The target is a type II toxin-antitoxin system RelE/ParE family toxin from Bilophila.

Target sequence: MSADQYYKVNWLRLALRDMREIATYIAQDSPKAGKAVVERIWQEGQRLCSLADRGRPGRVPGTRELVLDGLPYFLAYRVKGRTVQILRVIHTSRQWPLQ

Starting nanobody, numbered sequentially along the chain: QVQLVESGGGSVQAGGSLRLSCAASGNISSIKAMGWFRQAPGKEREGVAALITGSGSTYYADSVKGRFTVSLDNAKNTVYLQMNSLKPEDTALYYCAASDNDPEVLFTYPFIYEYWGQGTQVTVSA

Predicted starting complex, target first:
């Protein structure tokens, strides 16, 4: 059993701003729900530190996509060396890749 | 791990100033952000200010912009919160927090911060 297959998880600026937009949108109806969804997305992204291959090959070459069970979002990310770079947090109904 | 110890709290009249300090120790090489939260009686803990240790970038809640300044002394691994023009509404228990991640625009979310101090009380009388 390997104990030491950890990647550093790095949320890029655009992904953090996607999260803020999601929080703001949901909070219009329920501030608690907005915080909870963003916290859940954060937790799932952090899990990529030990599960970097969990996502499927992404629509953008060189990326992977992790669909978040029970949420209408996926993470677009890439692996560079020992770092998972989370690029975007995208609603599953939105067109991707974006312009 | 990482330990955070706040100091500098106290009582002051409205319009006064205080400077809070937060000394970080332990395995601090991974810390990318340090910030301040506060919690008034009967209210939720709210983000006040944050500083990104690498770039020196700072973020402030709207309620404190222009009055509070966060800064870092790298040599002492200590972050400061200079609080000027204090109001009774600023009365709260102030917590220092630190994260291995750059929170950027999400600086007000407590779940991003892995390390927390015990808090220091600030009381502002009318």
């Amino acid at each position: 059993m390997s104990a030491d297959q950890y990647y550093k998880v790095n949320w890029l600026r655009l992904a953090l701003r996607d999260m803020r937009e999601i929080a703001t949108y949901i909070a219009q109806d329920s501030p608690k729900a907005g915080k909870a969804v963003v916290e859940r997305i954060w937790q799932e992204g952090q899990r990529l530190c030990s599960l970097a291959d969990r996502g499927r090959p992404g629509r953008v070459p060189g990326t992977r996509e992790l669909v978040l069970d029970g949420l209408p979002y996926f993470l677009a990310y890439r692996v560079k060396g020992r770092t998972v770079q989370i690029l975007r947090v995208i609603h599953t109904s939105r067109q991707w890749p974006l312009q | 791990q990482v330990q955070l110890v706040e100091s500098g709290g106290g009582s002051v009249q409205a319009g006064g100033s205080l400077r809070l300090s937060c000394a970080a120790s332990g395995n601090i090489s991974s810390i990318k952000a340090m910030g301040w939260f506060r919690q008034a009686p009967g209210k939720e803990r709210e983000g006040v200010a944050a500083l990104i240790t690498g770039s020196g970038s700072t973020y402030y809640a709207d309620s404190v912009k222009g009055r509070f300044t966060v800064s870092l002394d790298n040599a002492k691994n200590t972050v400061y919160l200079q609080m000027n023009s204090l109001k009774p509404e600023d009365t709260a228990l102030y917590y220092c927090a630190a994260s291995d991640n750059d929170p950027e625009v999400l600086f007000t979310y407590p779940f991003i911060y892995e390390y927390w101090g015990q808090g220091t009380q600030v009381t502002v009388s009318a």

All structures and binding effects described here come from computation rather than measurement.

## Variant 1: P103L

Introducing P103L into CDR3 is predicted to lower binding sharply. The original proline only grazes the target's L16, yet with leucine the binder cannot be placed reliably. So slight a contact hardly explains the loss; proline's rigid ring may instead help shape the loop.

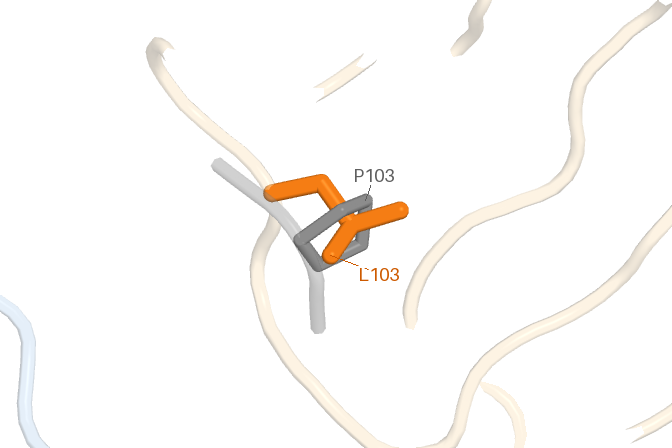
Close-up of P103L, with the old side chain gray and the new one orange; target residues, blue in these views, are too distant to appear here. Each close-up shows one of several predicted models, with close polar atoms joined by dashes; some don't hold up in repeat predictions, and the text doesn't count them.

## Variant 2: Y109I

The Y109I variant is expected to bind far less tightly than the starting design. Y109, in CDR3, rests against the target's K35, whereas isoleucine yields no dependable model of the complex. A flat ring probably covers the lysine's hydrocarbon stem better than a short, branched side chain can.

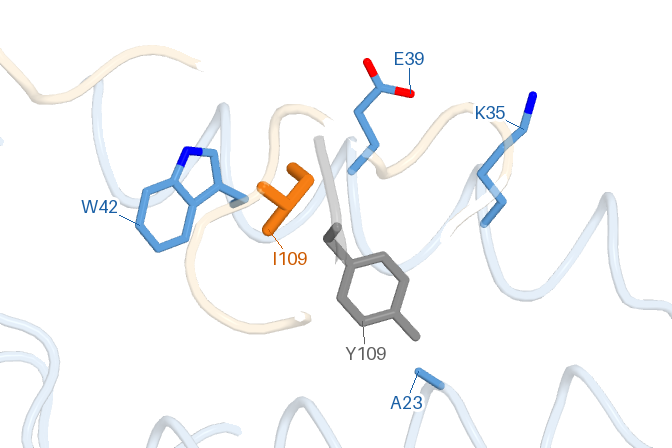
Y109I with target residues A23, K35, E39 and W42.

## Variant 3: N101Q

For this binder, N101Q helps predicted binding. The CDR3 asparagine lies against the target's W42, while glutamine contacts W11, on a target strand, and hydrogen-bonds to its backbone. The extra methylene plausibly brings the amide within reach of that strand. The substitution is carried forward.

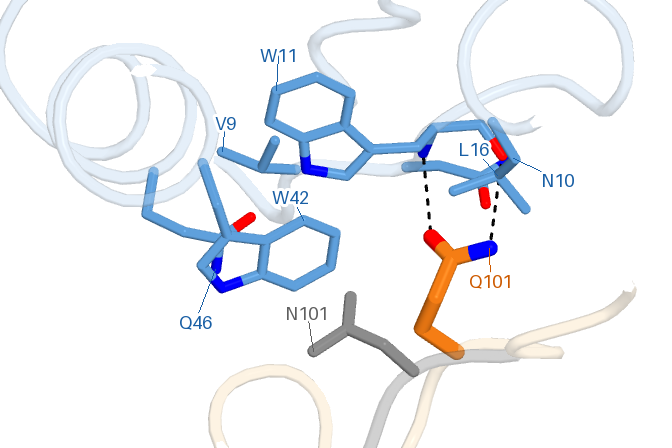
N101Q with target residues including V9, N10, W11 and W42.

## Variant 4: F111M

Introducing F111M is predicted to weaken binding greatly relative to the best design so far, which carries Q101. F111, in CDR3, sits against V38, E39 and W42 on a target helix, and its backbone hydrogen-bonds to W42. Methionine leaves the binding mode uncertain, suggesting that a flexible hydrophobic chain cannot replace the ring.

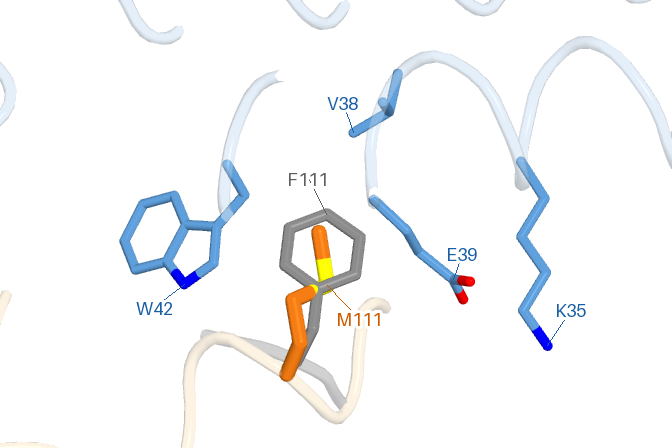
F111M with target residues K35, V38, E39 and W42.

## Variant 5: D102V

The modelled D102V complex is less tight than that of the best design so far. Both side chains at this CDR3 position merely brush the target's L16, but their neighbors change. Binder Q101 gains a hydrogen bond to the target's V9 backbone while losing its packing against W11. Binder E104 gains contact with L16 but loses its salt bridge to R17, and binder V105 also leaves R17. The cost therefore seems indirect, perhaps a shift of the loop.

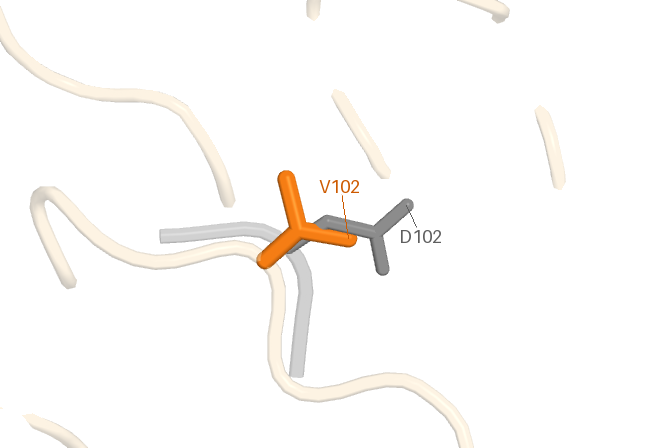
D102V, with no target residue near enough to be drawn.

## Variant 6: L106V

L106V severely hinders computed binding. L106, in CDR3, nestles among L16, M19 and R20 on a target helix. Valine keeps L16 and R20 but no longer reaches M19, and binder Y109 loses the target's K35. The shorter side chain apparently underfills this site.

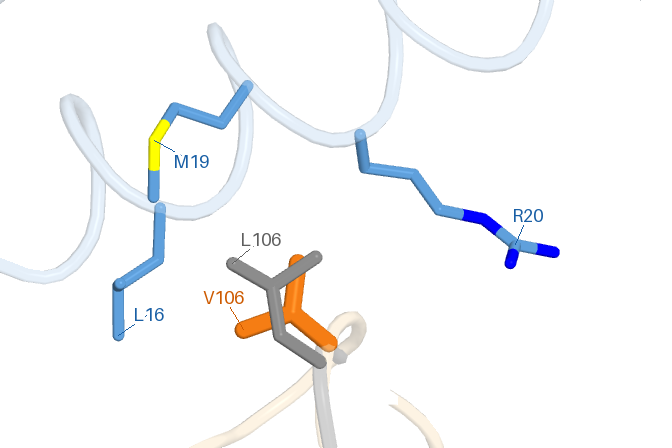
L106V with target residues L16, M19 and R20.

## Variant 7: L106Q

Introducing L106Q is expected to reduce binding steeply. Leucine's contacts with the target's L16, M19 and R20 give way to an unresolved interface. Glutamine is long enough, but its polar amide is probably ill suited to these largely nonpolar contacts.

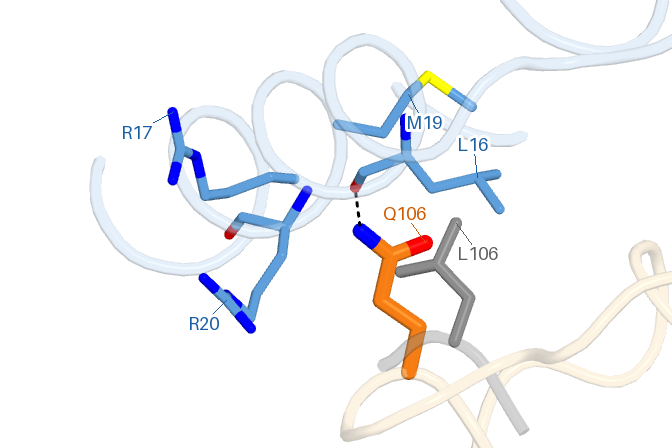
L106Q with target residues L16, R17, M19 and R20.

## Variant 8: L106K

The L106K variant is predicted to bind much more weakly than the best design so far. No reliable arrangement emerges. Lysine would bring a positive charge to leucine's hydrophobic site, beside the target's already positive R20.

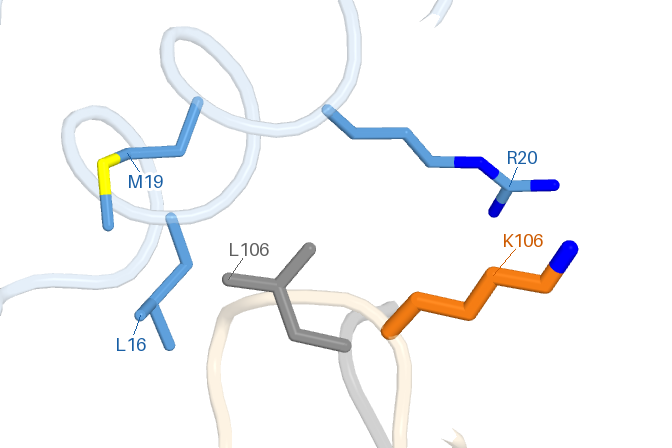
L106K laid onto the earlier design's pose, with target residues L16, M19 and R20.

## Variant 9: L106R

For this binder, L106R strongly impairs predicted binding. Again, the position of the binder is uncertain. Arginine likely shares lysine's charge mismatch and adds bulk where leucine meets the target's L16, M19 and R20.

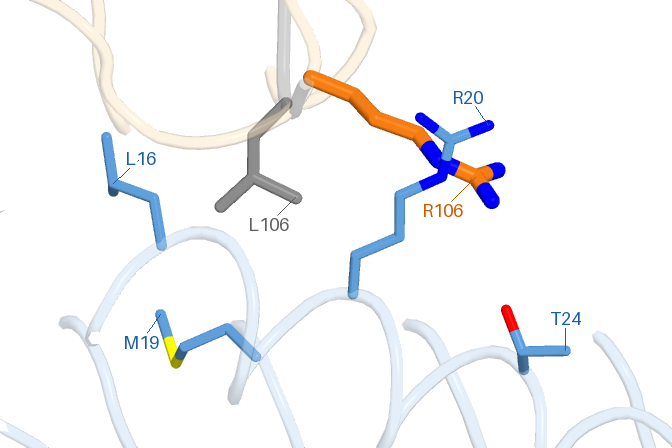
L106R laid onto the earlier design's pose, with target residues L16, M19, R20 and T24.

## Variant 10: E104L

Introducing E104L lowers computed binding by a large margin. E104, in CDR3, lies along the target's R13 and forms salt bridges with R13 and R17. Leucine still touches R13 and adds L16, but cannot pair with either charge. Binder V105 also loses R17, while binder Q101 gains a hydrogen bond to the target's N10. These gains apparently cannot replace an acid facing the arginines.

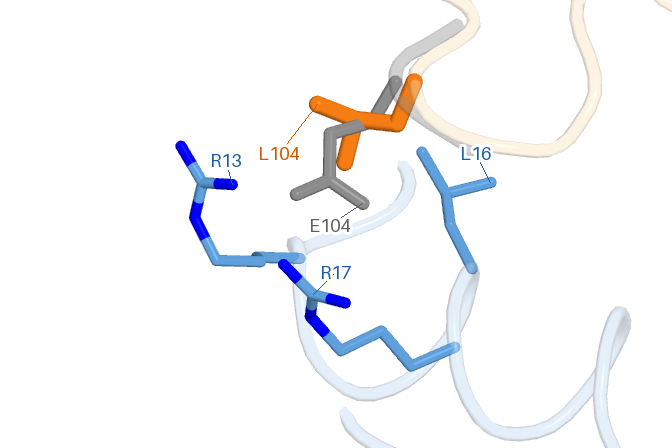
E104L with target residues R13, L16 and R17.

## Variant 11: F111L

The F111L complex is expected to be far weaker than that of the best design so far. Where phenylalanine engages the target's V38, E39 and W42, leucine gives no trustworthy placement. As with methionine, hydrophobicity without a broad, flat ring seems insufficient.

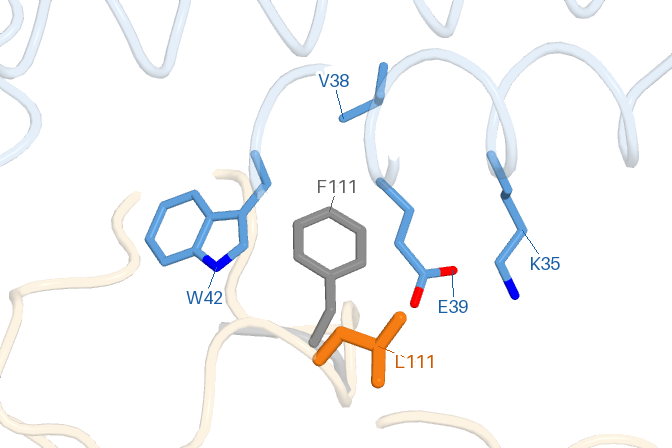
F111L laid onto the earlier design's pose, with target residues K35, V38, E39 and W42.

## Variant 12: Q101F

Q101F is highly detrimental to predicted binding. Phenylalanine cannot make glutamine's side-chain hydrogen bond to the backbone of the target's W11, and the complex becomes poorly defined. The position appears to need a slender polar group that reaches the strand.

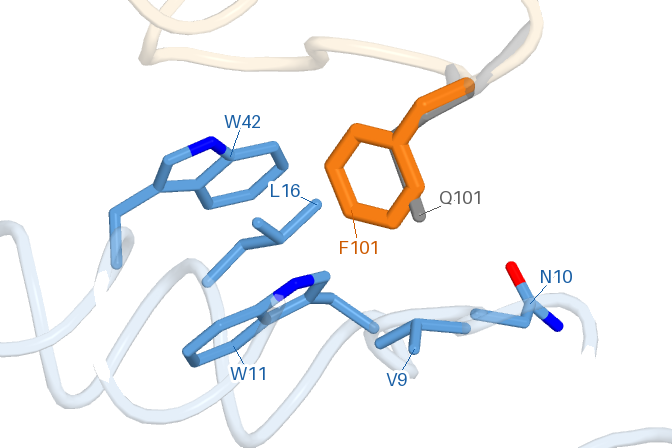
Q101F laid onto the earlier design's pose, with target residues V9, N10, W11, L16 and W42.

## Variant 13: F111W

Introducing F111W is predicted to cause a large drop in binding. Although aromatic, tryptophan yields no convincing counterpart to phenylalanine's fit against the target's V38, E39 and W42. Together with methionine and leucine, this suggests that both ring shape and size matter.

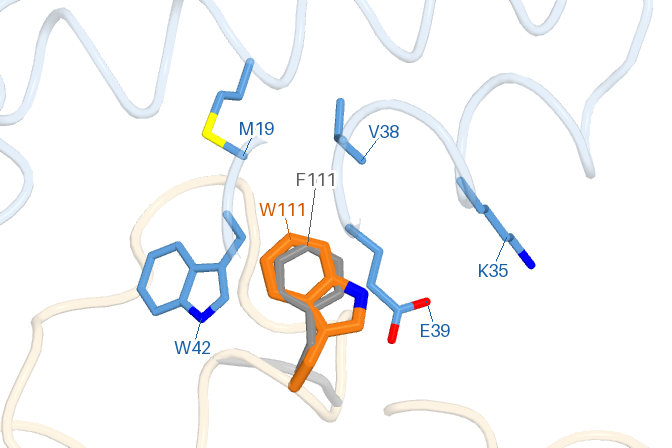
F111W with target residues M19, K35, V38, E39 and W42.

## Variant 14: L106P

The L106P variant is expected to bind much less tightly than the best design so far. Its interface cannot be modelled with confidence. Proline lacks leucine's reach toward the target's L16, M19 and R20, and may also distort the loop.

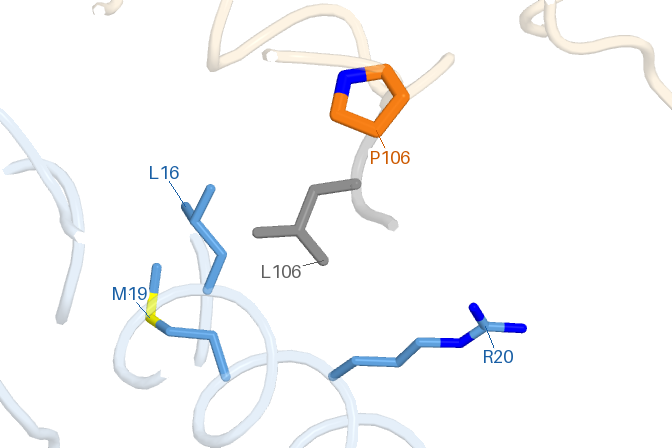
L106P laid onto the earlier design's pose, with target residues L16, M19 and R20.

## Variant 15: T108E

For this binder, T108E improves predicted binding. The CDR3 threonine has no lasting contact with the target, whereas glutamate forms a salt bridge with R20, and binder Y109 now also leans against that arginine. A longer, acidic side chain plausibly adds charge pairing without displacing an existing contact. E108 joins Q101 in the best design so far.

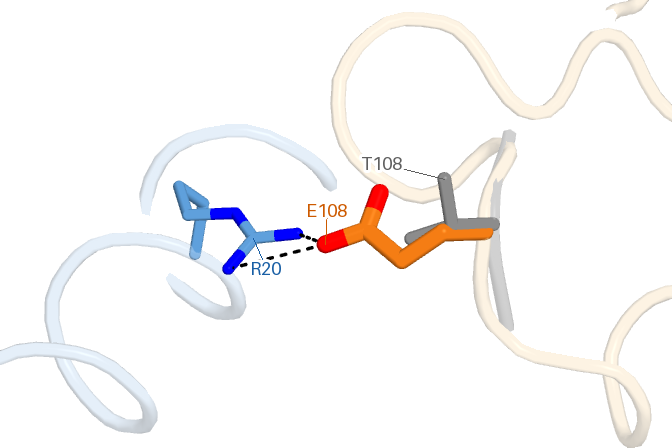
T108E with target residue R20.

## Variant 16: P103L

Introducing P103L, now alongside Q101 and E108, again lowers predicted binding sharply. Proline's glancing contact with the target's L16 disappears. Binder E104 no longer lies along the target's R13, and binder Y109 leaves R20. In exchange, binder Q101 hydrogen-bonds to the V9 backbone, D102 forms a salt bridge with R13, and V105 touches L16, while the binder's K32 moves away from the like-charged target K8. Such scattered changes do not explain the loss directly, but they fit a role for proline in shaping the loop.

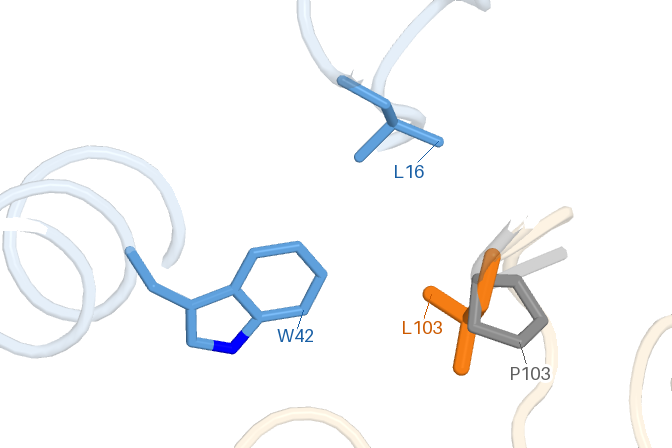
P103L with target residues L16 and W42.

## Variant 17: I28T

The I28T variant is predicted to bind about as tightly as the best design so far. Neither side chain at this CDR1 position contacts the target consistently, which probably explains the indifference. The substitution is not retained.

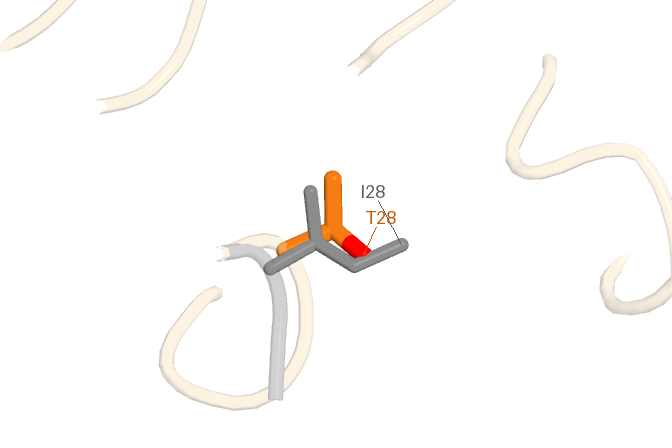
I28T, with no target residue within drawing range.

## Variant 18: L106F

L106F greatly hinders computed binding. Phenylalanine is hydrophobic, yet it produces no well-defined complex. Its rigid ring may be too large for the space that leucine fills among the target's L16, M19 and R20.

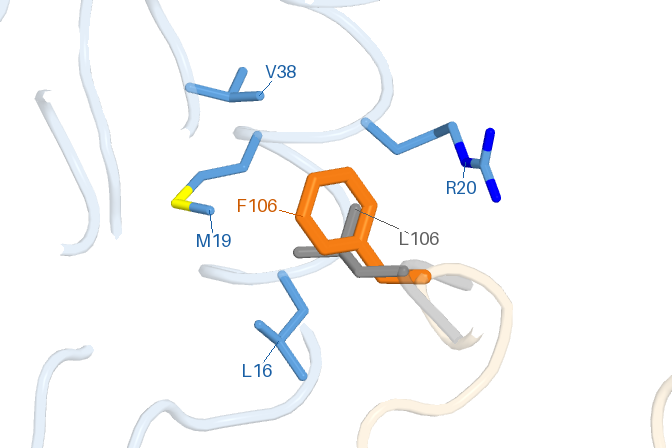
L106F with target residues L16, M19, R20 and V38.

## The resulting design and the target's preferences

The best design overall carries N101Q and T108E. It is predicted to bind far better than the starting nanobody, although confidence in its modelled interface is only moderate.

Final sequence: QVQLVESGGGSVQAGGSLRLSCAASGNISSIKAMGWFRQAPGKEREGVAALITGSGSTYYADSVKGRFTVSLDNAKNTVYLQMNSLKPEDTALYYCAASDQDPEVLFEYPFIYEYWGQGTQVTVSA

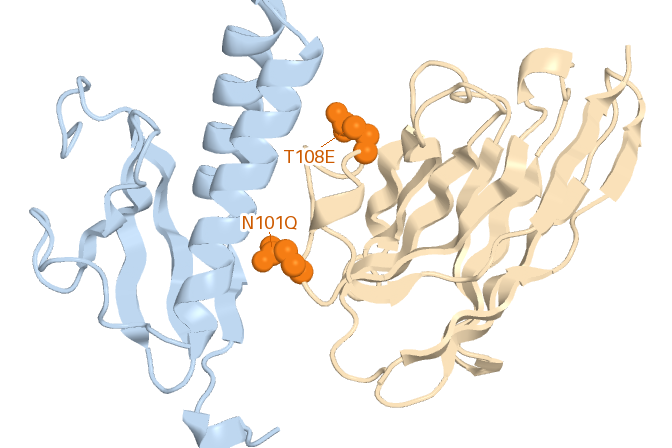
The whole final complex, with the target pale blue, the binder pale orange and the side chains that differ from the start as orange spheres.

The predictions favor an interface carried by CDR3, with closely fitting hydrophobic side chains against the target's helices. Binder position 106 prefers leucine against L16, M19 and R20, over every smaller, larger, polar or charged replacement tried. Position 111 prefers phenylalanine against V38, E39 and W42, and position 109 prefers tyrosine to isoleucine against K35. Binder V105, beside R17 and R20, and I112, beside W42, add contacts but remain untested.

Around this core, the predictions favor glutamate at 104 for the target's R13 and R17, glutamate at 108 for R20, and glutamine at 101 to reach the W11 backbone. They disfavor positive charge at 106, removal of the acid at 104, and a bulky nonpolar ring at 101. They also disfavor the hydrophobic replacements tried for the binder's D102 and P103, which scarcely touch the target but appear to hold the contacting residues in place.